An arginine on a strand of the target, a DUF5329 domain-containing protein from a Deltaproteobacteria bacterium, marked a site that also took in one face of a helix and a short loop. The binder was a 126-residue nanobody (VHH).

Target sequence: MKNLTIATFWLFLLFAASSSLYAESPAVEKQKIEALIKQVSDLKEAKFIRNGSTYEVSSALRLLHGKWDANAAEIKTARDFIDKIASVSGTSGKPYLIRFKDGREITSREYLLAELQKLEP

Starting nanobody: QVQLQESGGGLVQAGGSLTLSCAVSGLTSSIFTMGWFRQAPGKEREFVAAISWSSGSTYYTDSVKGRFTISRDNAKNTVFLQMNSLKPEDTAVYYCAADAYIPPDLVGKSDQYDYWGQGTQVTVSS

All structures and outcomes here were computed rather than measured, and real binding may differ. Numbering runs sequentially along each chain and follows no antibody scheme.

At the outset, CDR3 residues D99 and D114 formed salt bridges with that arginine, target R50, while CDR1 rested against the helix. At each step, a script applied one or more swaps to the current lead, the best design up to that point.

Step 1 made Y113→R in CDR3, where the tyrosine's backbone had hydrogen-bonded to target T91. Relative to the starting design, the swap was predicted to be highly detrimental to binding. The variant could not be placed reliably on the target. The ring may have supported the CDR3 conformation, or target R50 may have repelled the added positive charge.

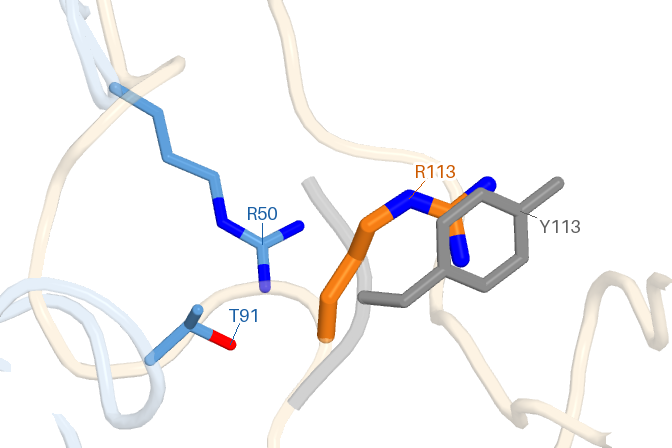
Y113→R near target R50 and T91, with the variant superimposed on the earlier pose (old side chain gray, new one orange, target residues blue). Here and below, any dashes link polar atoms that lie close in one sampled model; the description keeps to bonds found in a majority of the models.

Step 2 combined I102→V/V107→L in CDR3. I102 had only grazed target R50 and Y55, and V107 had made no lasting contact. Interaction was predicted to be favoured under this variant, which became the current lead. V102 still brushed R50, and L107 remained without a stable partner. These contacts did not explain the gain, and neither swap could be credited alone.

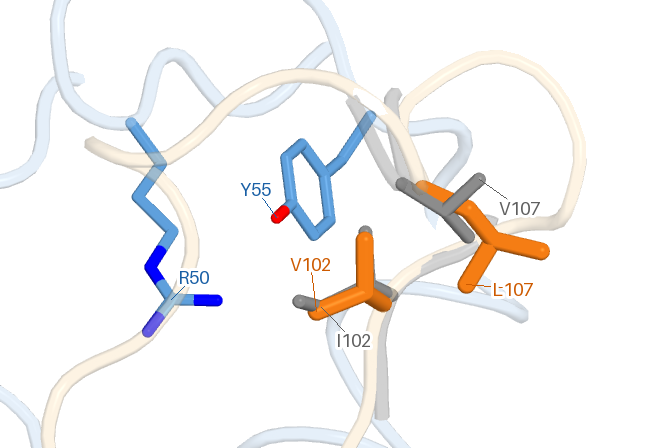
I102→V/V107→L, shown with target R50 and Y55.

Step 3 introduced Y101→T/D114→L in CDR3. Y101 had lain against S59, R62 and L63 of the target helix, while D114 had formed salt bridges with target R50 and K67 and hydrogen bonds with G90 and T91. Versus the current lead, the variant was modelled as a much weaker binder. The nanobody shifted, setting T101 against target L63 and K67 and L114 against T91, and rearranging contacts elsewhere. Leucine could not reproduce the aspartate's polar network, a plausible cost, although the loss of the tyrosine ring may also have contributed.

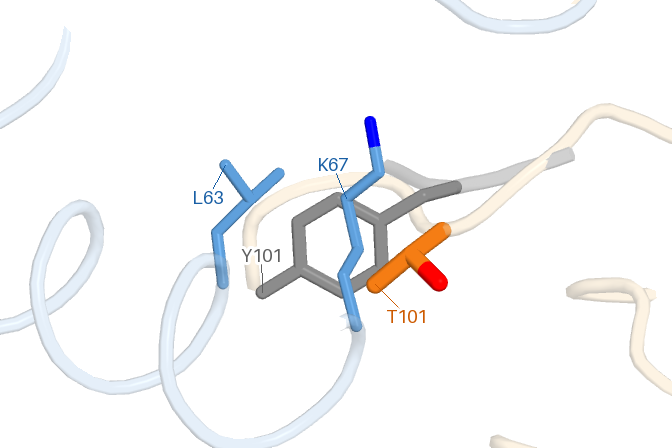
Y101→T beside target L63 and K67, with the old binder superimposed on the new pose.

Step 4 made T28→H/D114→Y, changing a CDR1 threonine with no persistent contact and the same salt-bridging aspartate. The pair was expected to harm binding severely. Neither new residue engaged the target consistently, the pose moved, and binder Y113 lost its backbone bond to target T91. As with leucine, removal of the carboxylate was a likely cause, though neither step isolated it.

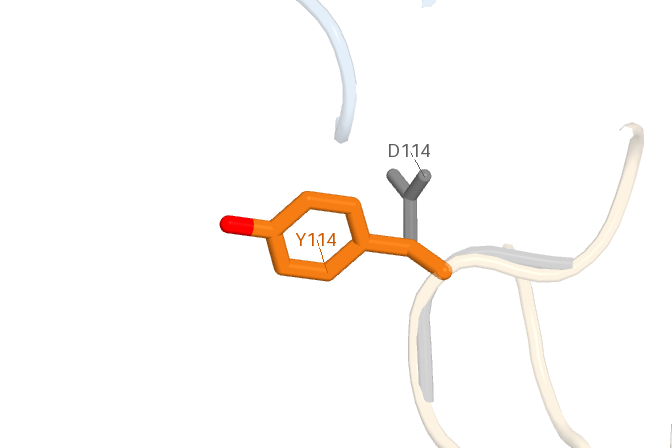
D114→Y, with the old binder superimposed on the new pose and no target residue near enough to draw.

Step 5 tested A100→V/D111→S in CDR3. A100 had sat against target G66 and K67, and D111 had leaned on target N51 and bonded to it through its own backbone. Predicted interaction was essentially unaffected, and the current lead was kept. V100 additionally reached L63, S111 preserved the backbone bond, and binder Q112 gained a hydrogen bond to target S53. A main-chain bond needs no particular side chain, which may explain the tolerance at 111.

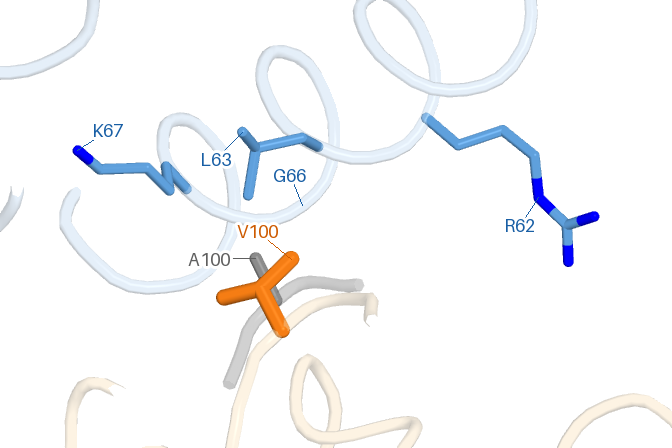
A100→V among target R62, L63, G66 and K67.

Step 6 applied D99→S to an aspartate that had paired with target R50. The variant was computed to bind more weakly than the current lead. Serine offered R50 a hydrogen bond in place of the salt bridge, and binder D114 lost its packing against target G90 and its bond to the T91 backbone. The charge at 99 probably both held the arginine and helped seat neighbouring residues.

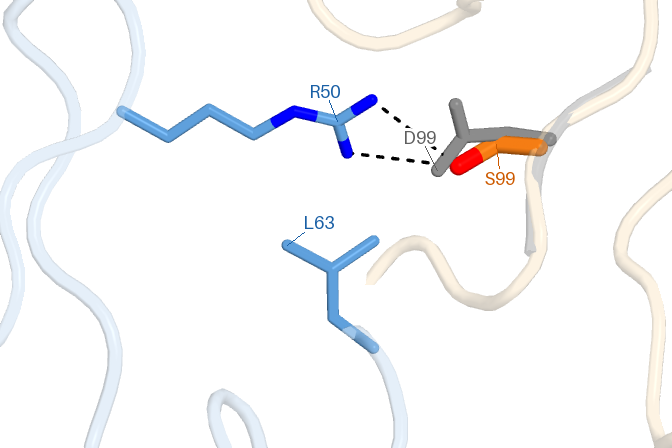
D99→S, shown with target R50 and L63.

Step 7 paired T28→Q/Y101→E. T28 had lacked a steady partner, whereas Y101 had covered target S59, R62 and L63. The swaps were predicted to be strongly detrimental to binding. Q28 skimmed target D69, and E101 touched the same helix residues as the tyrosine, so the contacts alone gave no explanation. Despite the nearby R62, a carboxylate may have been a poor substitute for a ring lying over nonpolar L63.

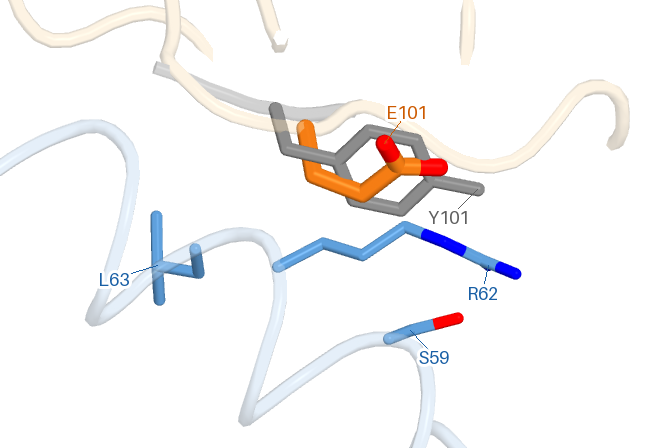
Y101→E beside target S59, R62 and L63.

Step 8 made A100→F, replacing the methyl group that had faced target G66 and K67. Modelled interaction was favoured, and the variant became the current lead. The phenyl ring spanned target L63, G66, K67 and A70. Glycine leaves a shallow hollow on a helix surface, and the ring probably covered it more fully than alanine or valine had.

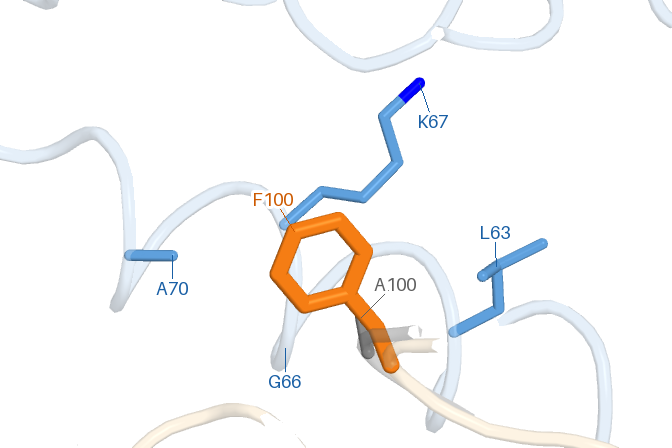
A100→F against target L63, G66, K67 and A70.

Step 9 introduced T28→Y/Q112→Y. T28 had by then made glancing contact with target A70, and Q112 in CDR3 had hydrogen-bonded to target R50 and Y55. Versus the current lead, this was predicted to be a far weaker binder. No dependable pose emerged. A rigid tyrosine at 112 may have been unable to match glutamine's bonding geometry, but a contribution from position 28 could not be excluded.

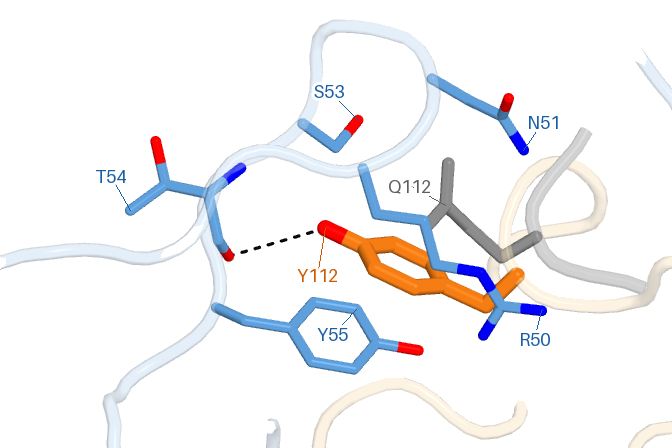
Q112→Y, shown with target R50, N51, S53, T54 and Y55.

Step 10 tested S30→G in CDR1, where serine had rested on target G66 and hydrogen-bonded to its backbone. The swap was computed to be about neutral for binding and was not carried forward. Glycine kept no stable contact, suggesting that the serine's bond had added little, perhaps because water could replace it.

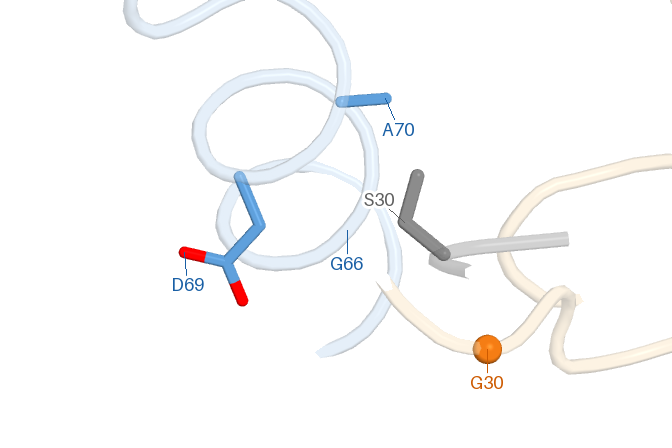
S30→G near target G66, D69 and A70.

Step 11 combined D99→T/L106→Q in CDR3. D99 had formed its salt bridge with target R50, and L106 had lain over target S53 and Y55. Interaction was expected to be heavily disfavoured. T99 and Q106 hydrogen-bonded to R50 and S53, respectively, and binder Y101 gained a backbone bond to R50, but binder D114 let go of target G90. The pattern echoed D99→S, and the loss of nonpolar packing at 106 may have deepened the penalty.

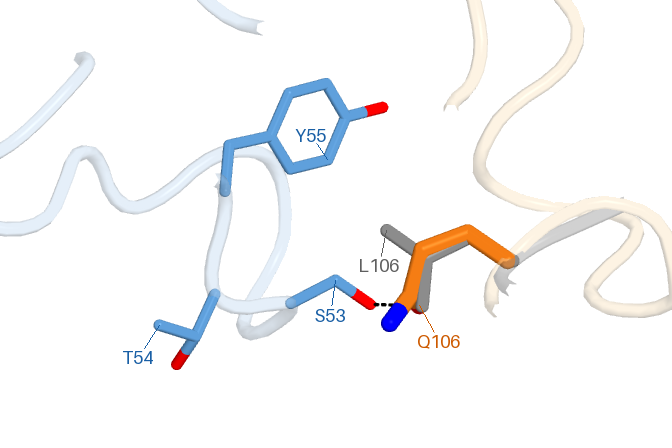
L106→Q beside target S53, T54 and Y55.

Step 12 made F32→D in CDR1, at a phenylalanine that had not engaged the target consistently. The variant was predicted to be the stronger binder and became the current lead. D32 formed a salt bridge with target R62. The gain plausibly came from placing a complementary charge by this helix arginine while keeping the existing packing.

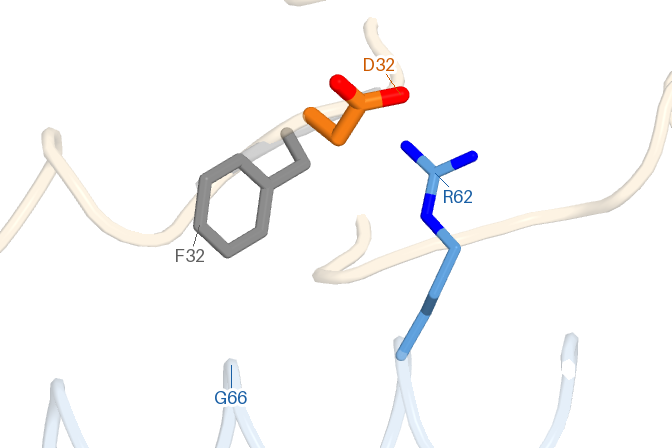
F32→D, shown with target R62 and G66.

Step 13 applied Y101→I alone to the ring that had spanned target S59, R62 and L63. The swap was modelled as very detrimental to binding. Isoleucine retained R62 and L63 but did not reach S59, and binder S30 lost its packing against target A70. Hydrophobicity thus appeared insufficient. Together with the threonine and glutamate variants, this pointed to a need for a broad, flat side chain.

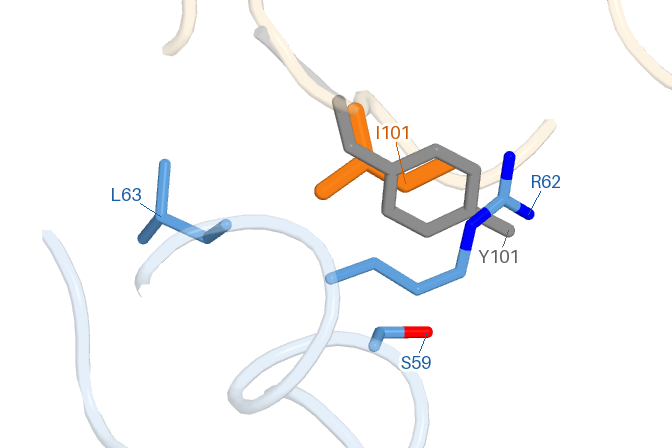
Y101→I beside target S59, R62 and L63.

Step 14 tested K109→S in CDR3, where lysine had only brushed target S53. Computed interaction was largely unaffected, and the current lead stood. S109 made no lasting contact, while binder Q112 gained a hydrogen bond to target S53 and packing against Y55. The lysine was probably too peripheral to matter much.

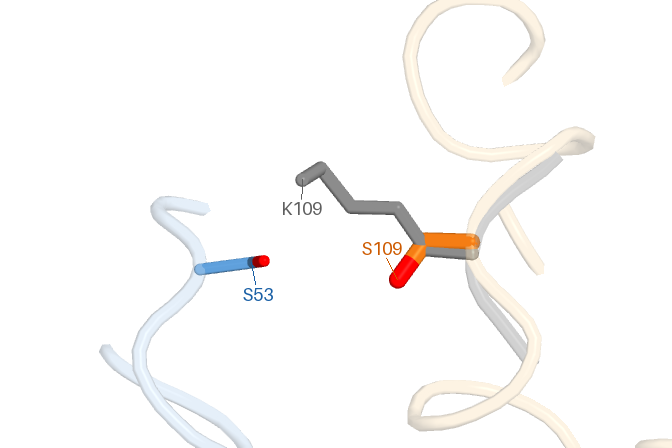
K109→S near target S53.

Step 15 introduced P103→G in CDR3, removing a proline that had rested against target Y55. Versus the current lead, the variant was expected to bind much more weakly. Glycine scarcely reached Y55, although binder Y101 gained a backbone bond to target R50. Proline likely supplied both a surface for the aromatic ring and a restraint on the loop, and glycine offered neither.

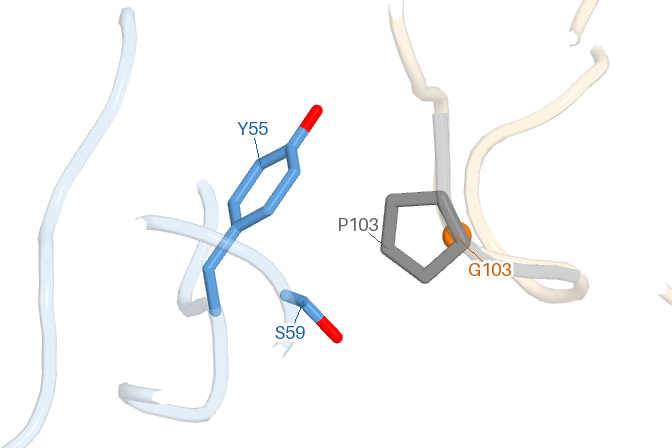
P103→G, shown with target Y55 and S59.

Step 16 made F100→R, at the ring that had covered target L63, G66, K67 and A70. The swap was predicted to impair binding greatly. No trustworthy placement of the nanobody was found. A patch that had accepted alanine, valine and phenylalanine probably could not accommodate a partly buried positive charge, especially next to K67.

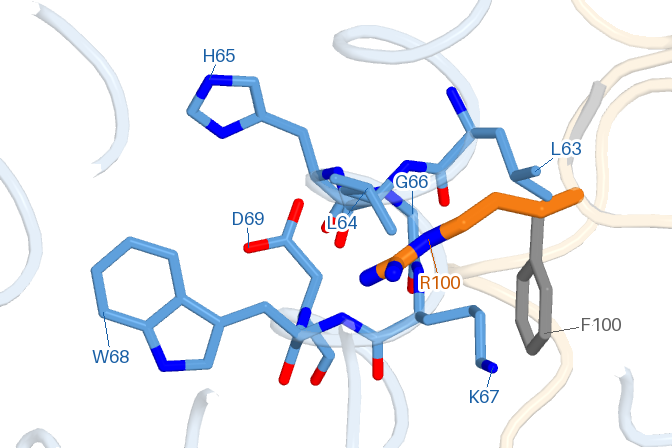
F100→R along target residues L63 to D69, with the variant superimposed on the earlier pose.

Step 17 applied Q112→T. The glutamine had bonded to target R50 through its main chain, and to the R50 backbone and Y55 through its side chain. Interaction was computed to be disfavoured. Only the main-chain bond survived, and binder Y113 and D114 lost some of their contacts with the target loop at G90 and T91. Threonine was presumably too short to stand in for the amide, loosening the adjacent stretch of CDR3.

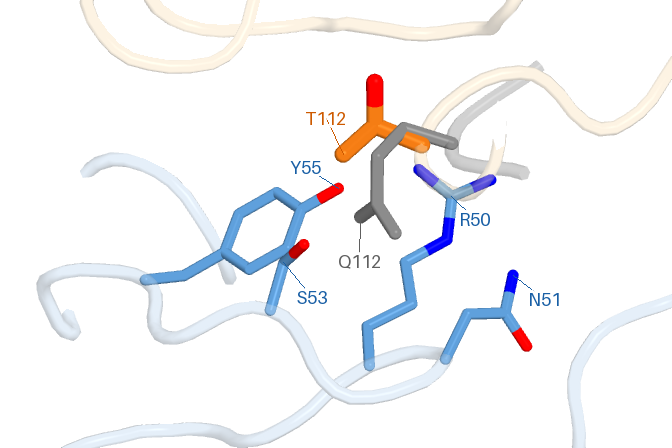
Q112→T among target R50, N51, S53 and Y55.

Step 18 paired S30→P/Y101→F. S30 had touched target G66 and A70, bonding to the latter's backbone, and Y101 had lain on target S59, R62 and L63. The variant was predicted to bind about as well as the current lead and was not adopted. P30 had no persistent contact, whereas F101 kept the tyrosine's partners and added a backbone bond to target R50. Elsewhere, binder Q112 gained a bond to target S53, binder D32 lost its salt bridge, and binder F100 lost target L63. The tyrosine hydroxyl seemed dispensable, although gains and losses may have cancelled.

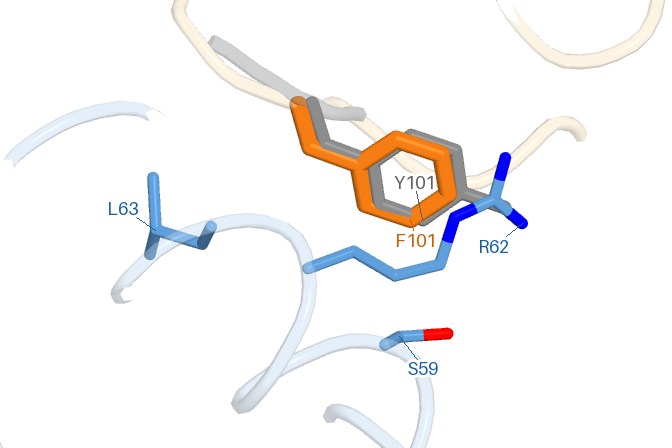
Y101→F beside target S59, R62 and L63.

The best design overall came from step 12 and carried F32→D/A100→F/I102→V/V107→L. It was predicted to bind far better than the starting nanobody, and its interface was modelled with confidence.

Final nanobody: QVQLQESGGGLVQAGGSLTLSCAVSGLTSSIDTMGWFRQAPGKEREFVAAISWSSGSTYYTDSVKGRFTISRDNAKNTVFLQMNSLKPEDTAVYYCAADFYVPPDLLGKSDQYDYWGQGTQVTVSS

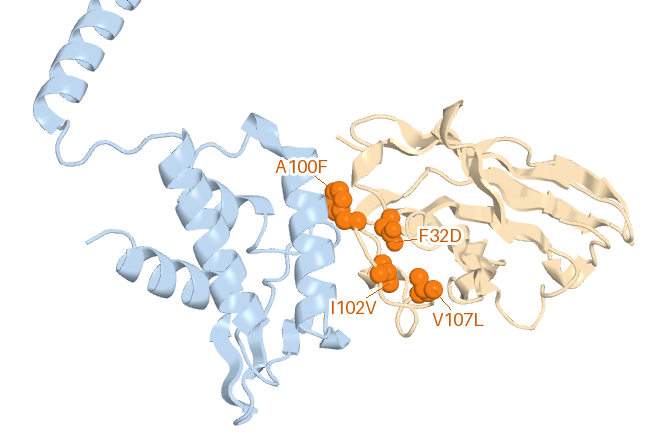
The whole final complex, with the target pale blue, the binder pale orange and the side chains that differ from the start as orange spheres.

Overall, the predictions favoured a binder that met this target's arginines with acids and its helix with aromatic rings, mostly from CDR3. Binder D99 and D114 paired with target R50, with D114 also holding the G90–T91 loop, and binder D32 paired with target R62. On the helix, phenylalanine did best at binder position 100, and position 101 appeared to need tyrosine or phenylalanine. Around target Y55, the predictions favoured proline at 103, the long amide of glutamine at 112 and, less certainly, nonpolar leucine at 106. V102 and L107 helped as a pair, for reasons that remained unclear.

Binder positions 30, 109 and 111 tolerated the swaps tried. The predictions disfavoured arginine at 100 or 113, a non-aromatic residue at 101, glycine at 103, a shorter side chain at 112, and loss of the acid at 99. Replacing the acid at 114 or placing tyrosine at 112 also fared badly, though both were tested only alongside other swaps.